User: The target is a cohesin domain-containing protein from Chloroflexota: MQGTHFTVSYHTAGNLAANHSFIFKVPFDCQLIGVSAAASNASSGILDVGYTGALEAYVLNMDVGDSSVAAILDEPGDFVDDNFPHIAALTNIICTLDYDGAGGTAASDFTLVLTFTEG
The starting binder is a nanobody (VHH): QVQLAESGGGLVQPGGSLRLSCSASGGKFKHLIMGWYRQAPGKQRELVASIGPRDYGRTNYADSVKGRFTISRDNVEKRVYLEMNNLKPEDTAVYYCNALRGRINYWGQGTQVTVSS

Predicted complex (target, then binder):
Amino acid sequence: MQGTHFTVSYHTAGNLAANHSFIFKVPFDCQLIGVSAAASNASSGILDVGYTGALEAYVLNMDVGDSSVAAILDEPGDFVDDNFPHIAALTNIICTLDYDGAGGTAASDFTLVLTFTEG
Amino acid sequence: QVQLAESGGGLVQPGGSLRLSCSASGGKFKHLIMGWYRQAPGKQRELVASIGPRDYGRTNYADSVKGRFTISRDNVEKRVYLEMNNLKPEDTAVYYCNALRGRINYWGQGTQVTVSS
């Protein structure tokens, strides 16, 4: 079977002043195969990706990226268990952005793209 | 949980060098943001250097140590290092290893560095 790829994306404009959470469900089994994150400035923002009760289960401490260069996680070793995470249907997926890395430079114009394959 | 143990502190003359080591136990080392902080008597704990997770993690240094100190990590042996060169009396402090897991900071017990003639 050819794998179907799809993305979930999020963007928030402006200078961030607080941490953010982005929450969604996928209604079928899937595998997370890519995470891309960027801010418009050189920020200290840090992203975790997980699910209810385990906010860093898939991705821990992803750097949001430097000005004009998005960060990407796209190899099995980039993920917490050294594998592309398998995610059961209807898992409450939670992305948590620490907007300034606990006292660093706040992210501006944050963009997040998660790439999945169905199955 | 993350547990951290520092070593390598000591007494050194001005202009000398030391290498601090921090060993980590507990999960997910290669994904932790690691750092070194220091605290001199009567002062607040301050960041000295930090290093981002995985391979090629971004490094950051306090202005007072740029060009003299180098942070590095070994994800296989679960260690982080601080190479300190051209030491000055104002570098005298207790140095603490730090690990950031998500929003939780973990700290070692500290190692004393004393720079005096």
Where do they meet?

Expert: Nothing here is measured: the structures and all changes in binding are computed predictions. Numbering is sequential along each chain, not an antibody scheme.

The site is mostly loops, rich in acidic residues. Target N61 is central, hydrogen-bonding to the backbone of binder H31 in CDR1 and of L100 and G102 in CDR3. Nearby, target I46, L60 and V80 offer nonpolar surface. Binder K28, K30, R58 and R101 form salt bridges with target D81, D82, D66 and E56, respectively.

User: Taking the starting design as the reference, what is the expected binding outcome of P53->I?

Expert: Likely impaired. Binder P53, in CDR2, rests against target N61, whereas with isoleucine no reliable bound arrangement emerges. Proline may hold the loop in a useful shape, but there are no new contacts to check that against.

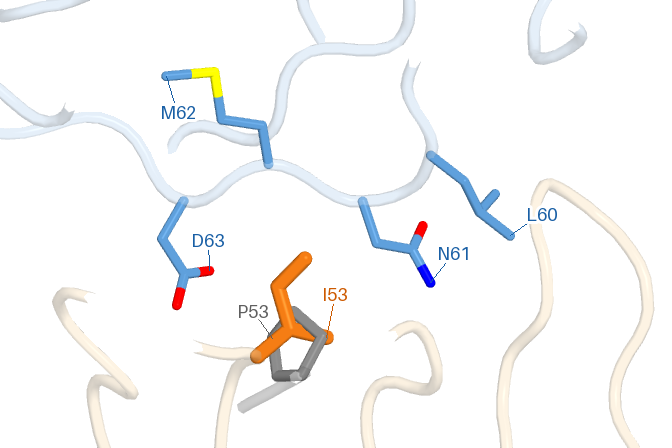
P53->I near target L60, N61, M62 and D63, with the old side chain gray, the new one orange and target residues blue, as in all close-ups. Only one of the repeated predictions is pictured each time, with dashes for its possible hydrogen bonds; the discussion ignores those that don't recur across predictions.

User: Is L100->R tolerated without loss of affinity?

Expert: Yes, and predicted affinity even improves. This CDR3 position keeps its backbone hydrogen bond to target N61, while arginine adds a salt bridge with target D98 and a hydrogen bond to the backbone of target G101. A long, positive side chain apparently reaches partners that leucine cannot use. That seems to outweigh binder R58 losing its bonds to target S43 and D66. This variant becomes the reference.

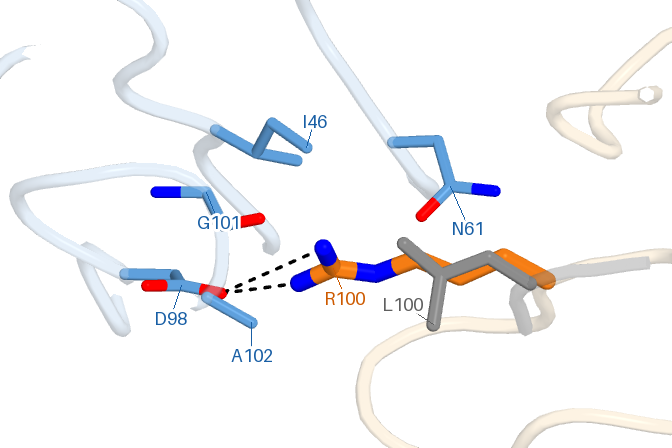
L100->R with target I46, N61, D98, G101 and A102.

User: Up, down, or flat: binding after R100->T?

Expert: Down, by prediction. Threonine retains the backbone bond to target N61 but loses the links to target D98 and G101. Polarity alone seems insufficient without arginine's reach and charge, so R100 stays.

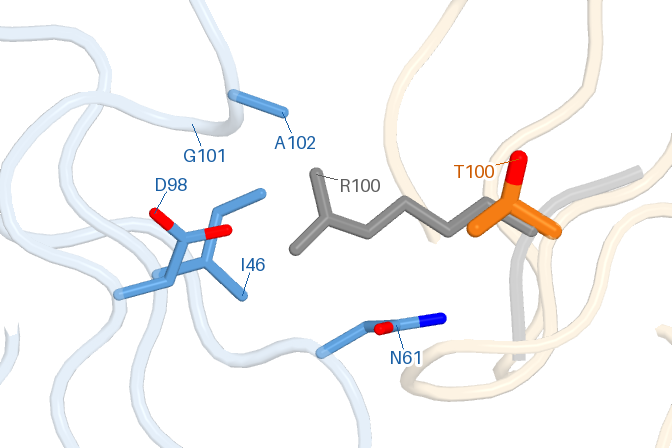
R100->T with target I46, N61, D98, G101 and A102.

User: Does K28->H + I104->T leave the target bound more firmly than the reference does?

Expert: Yes, more firmly in the model. In CDR1, histidine keeps lysine's contact with target V80 but gives up the salt bridge to target D81. Binder position 104, in CDR3, has no lasting target contact with either residue. Binder R101 also loses its salt bridge to target E56. The contacts do not explain the gain, and neither replacement can be credited alone. Both enter the reference.

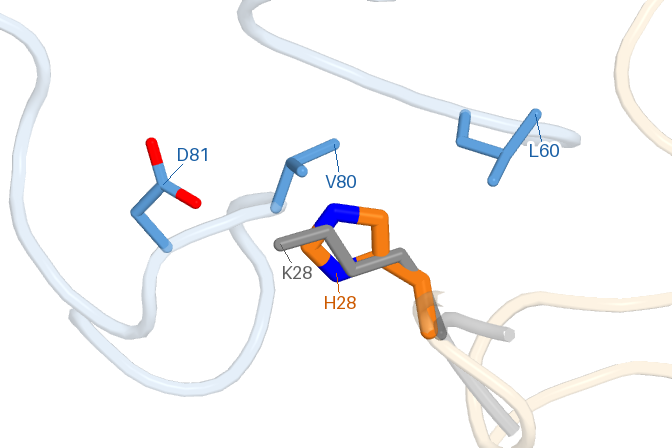
K28->H with target L60, V80 and D81.

User: Should the I33->M variant bind worse than the reference?

Expert: Yes, it is expected to bind worse. Binder I33, in CDR1, lies against both target I46 and N61, while methionine reaches only I46. Both side chains are hydrophobic, so isoleucine's compact, branched shape probably matters.

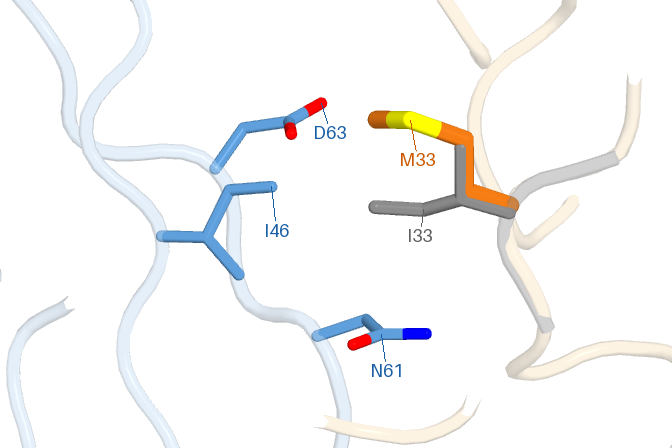
I33->M with target I46, N61 and D63.

User: What is the expected outcome of R103->K?

Expert: Likely comparable to the reference. Binder R103, in CDR3, touches target N19 and hydrogen-bonds to the backbone of target L97. Lysine only grazes target N19, E56, T96 and D98, while binder H28 gains a hydrogen bond to the backbone of target V80. Arginine's contacts may be worth little, or the changes may cancel. R103 is kept.

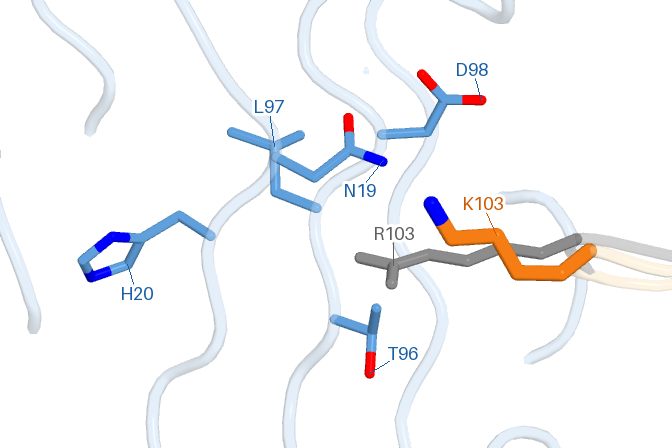
R103->K with target N19, H20, T96, L97 and D98.

User: Can the binder take R101->Y without losing affinity?

Expert: Yes, and its computed affinity rises. By now this CDR3 arginine contacts only target L60. Tyrosine lies against both target L60 and E56, and binder H28 gains a hydrogen bond to the backbone of target V80. A broad ring plausibly covers this patch better than a flexible arginine that has lost its salt bridge. Y101 joins the reference.

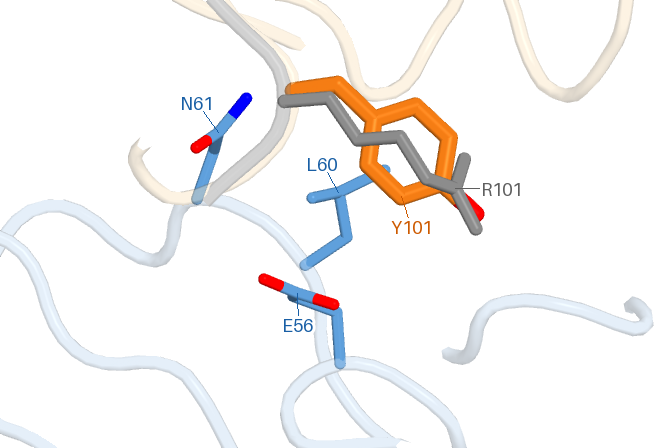
R101->Y with target E56, L60 and N61.

User: Up, down, or flat after Y101->L?

Expert: Predicted binding goes down. Leucine keeps the contact with target L60 but loses target E56. Both arginine and leucine touch only L60 in this setting, and both trail tyrosine, suggesting that spanning the two residues counts for more than hydrophobicity alone.

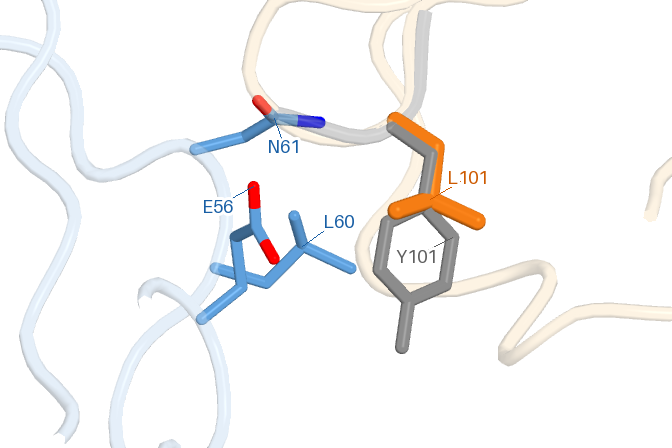
Y101->L with target E56, L60 and N61.

User: Is the target held more firmly with R58->Y?

Expert: No, about as firmly, according to the prediction. Binder R58, in CDR2, now only brushes target S43, D63, V64 and G65. Tyrosine settles against D63 with no evident benefit, which suggests a peripheral position. The reference is unchanged.

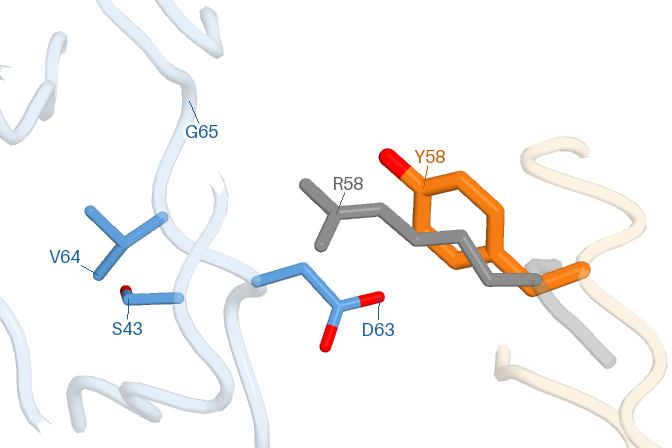
R58->Y with target S43, D63, V64 and G65.

User: Should R54->H bind worse than the reference?

Expert: No, it should bind about the same, going by the model. Binder R54, in CDR2, hydrogen-bonds to the backbone of target L60 and N61. Histidine trades those bonds for contact with target D78, in a short helix, while binder H31 loses its own contact with D78. Arginine's bonds appear replaceable, though R54 remains in the reference.

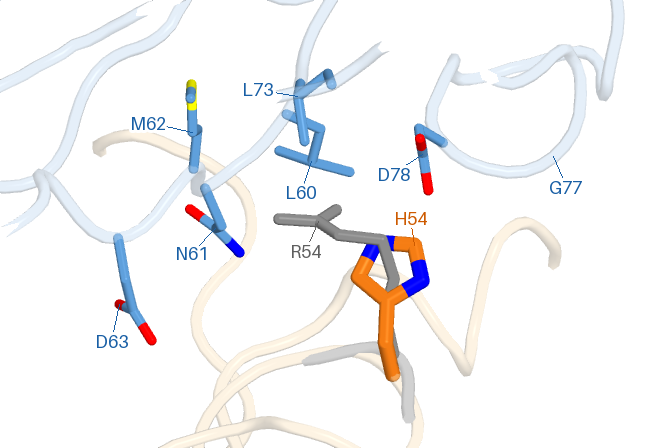
R54->H with target L60, N61, M62, D63, L73, G77 and D78.

User: What outcome is expected from R103->L?

Expert: Binding is likely comparable. Arginine's contact with target N19 gives way to leucine's with target D98, and binder H31 loses touch with target D78. Together with the lysine variant, this suggests that position 103 needs neither a positive charge nor one particular partner. R103 stays.

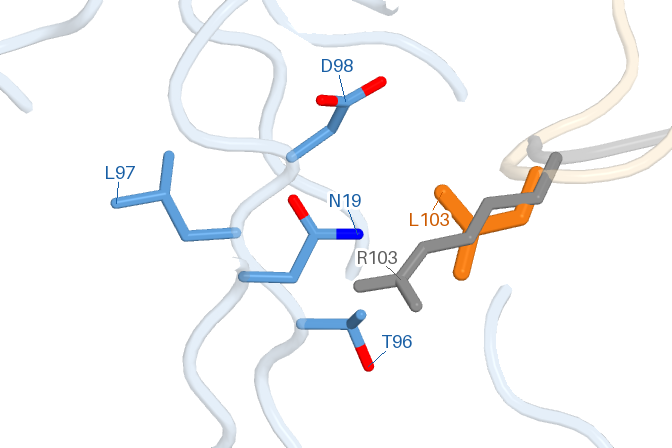
R103->L with target N19, T96, L97 and D98.

User: Is R54->Q tolerated?

Expert: Yes, with predicted affinity about unchanged, so the reference stands. Glutamine hydrogen-bonds to the backbone of target G77 instead of L60 and N61, and binder H31 again loses target D78. Several polar side chains seem able to find a partner here, with or without a charge.

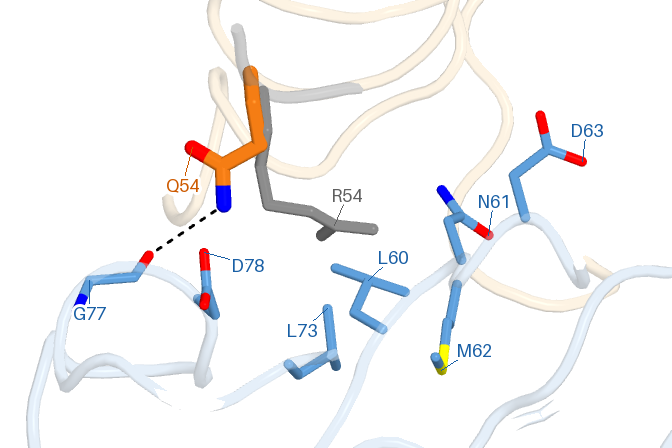
R54->Q with target L60, N61, M62, D63, L73, G77 and D78.

User: Does binding go up, down, or stay flat after L32->F + R58->N?

Expert: It goes far down in the prediction. Binder L32, in CDR1, only skims target L60 and N61, whereas phenylalanine presses against L60. Asparagine at binder position 58 has no lasting contact, and binder R103 loses target N19. The bulky ring may disturb the loop between binder H31 and I33, but neither replacement is tried alone, so the cause is uncertain. Neither is kept.

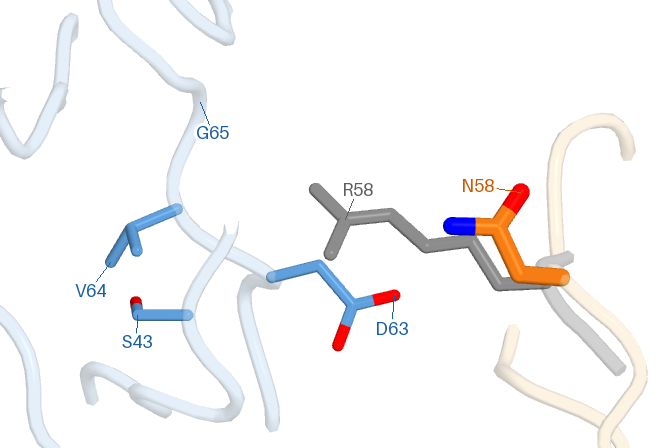
R58->N with target S43, D63, V64 and G65.

User: Does K30->G + R58->A give a firmer hold on the target?

Expert: No, the modelled hold is less firm. Binder K30, in CDR1, forms a salt bridge with target D82 and a hydrogen bond to the backbone of target G77. Glycine loses both and may also loosen the loop. Alanine at binder position 58 gives up only glancing contacts. Losing K30 is the likelier cause, though this pair cannot prove it.

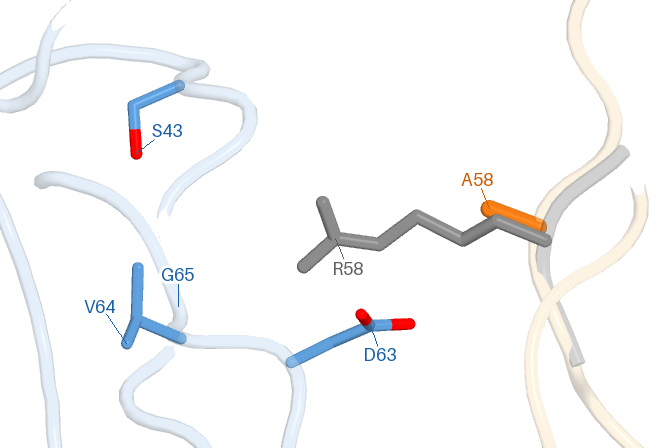
R58->A with target S43, D63, V64 and G65.

User: Should the P53->T + R54->V variant bind worse?

Expert: Yes, worse than the reference, as computed. Threonine only grazes target N61, where proline rests against it, and valine cannot make arginine's hydrogen bonds to the target backbone. Binder D55 comes close to target D78, pairing two negative charges. Binder Y56 gains contact with target D63, but binder H31 loses target V80 and binder R103 loses target N19. CDR2 may be shifting, though the blame cannot be divided between the replacements.

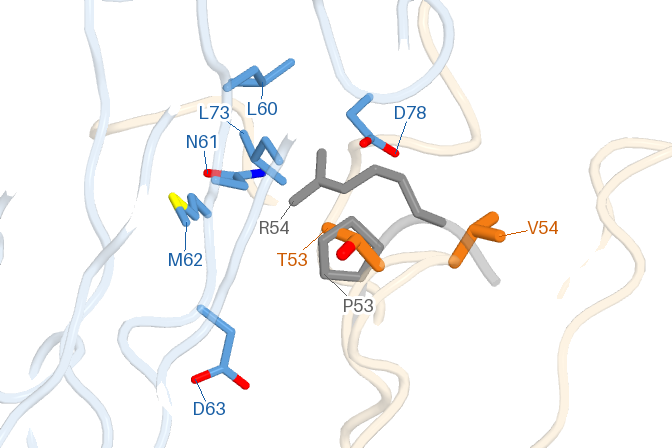
P53->T + R54->V with target L60, N61, M62, D63, L73 and D78.

User: What is the expected effect of I33->N?

Expert: Binding is likely impaired. Asparagine makes only faint contact with target I46, N61 and D63, and a new hydrogen bond from binder Y56 to target D78 does not make up for it. A polar amide is probably a poor partner for I46. As with methionine, isoleucine's snug fit against both I46 and N61 is lost.

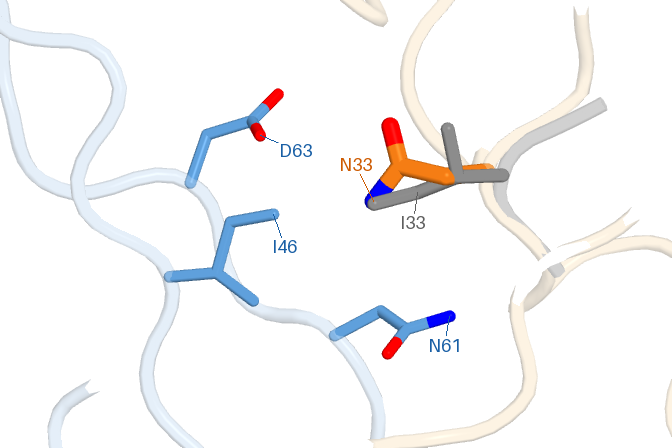
I33->N with target I46, N61 and D63.

User: Is affinity preserved with R58->K?

Expert: Yes, predicted affinity is about the same. Arginine's light touches on target S43 and D63 to G65 disappear, and lysine finds no stable partner. Like the tyrosine variant, this implies that position 58 contributes little. The reference keeps R58.

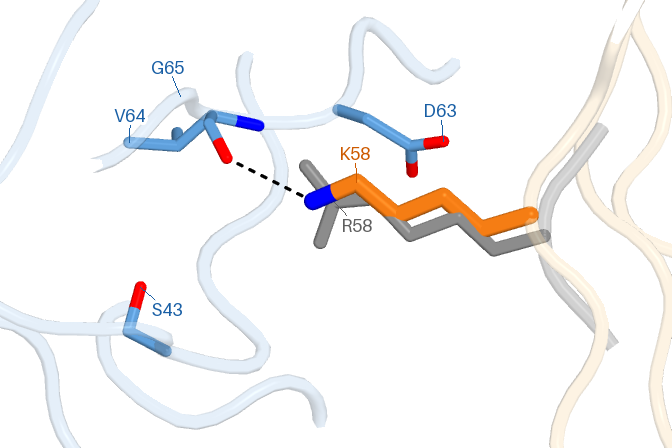
R58->K with target S43, D63, V64 and G65.

User: Which design is best overall?

Expert: The one carrying K28->H + L100->R + R101->Y + I104->T. It is predicted to bind far better than the starting design, with a confidently modelled interface: QVQLAESGGGLVQPGGSLRLSCSASGGHFKHLIMGWYRQAPGKQRELVASIGPRDYGRTNYADSVKGRFTISRDNVEKRVYLEMNNLKPEDTAVYYCNARYGRTNYWGQGTQVTVSS

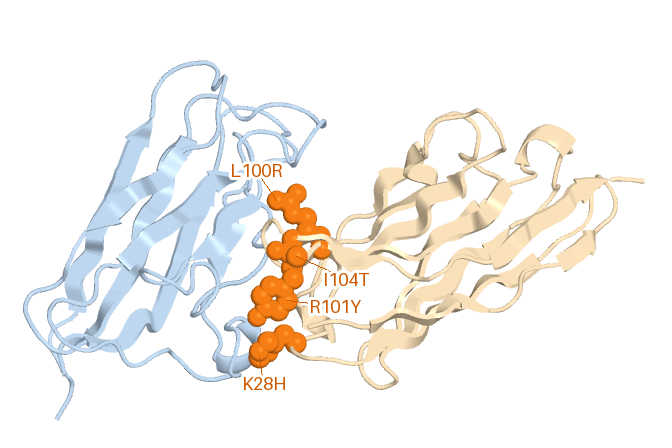
The final complex, with the target pale blue, the binder pale orange and side chains that differ from the start as orange spheres.

User: What does this target want from a binder?

Expert: The predictions favor loops that surround target N61, bonding to it through the backbone of binder positions 31, 100 and 102, with P53 alongside and a branched, hydrophobic I33 bridging to target I46. They favor a long, positive side chain at binder position 100 to reach target D98, and a tyrosine ring at 101 across target E56 and L60. In CDR1, H31 lies against target L60, D78 and V80, and K30 pairs with target D82. H28 meets target V80, though its benefit is inseparable from that of T104.

Binder positions 54, 58 and 103 accept the single replacements tried, without a predicted gain. The predictions argue against replacing P53 or I33, threonine at 100 and leucine at 101. On evidence from paired replacements only, they also discourage removing the K30 side chain and, most strongly, combining F32 with N58.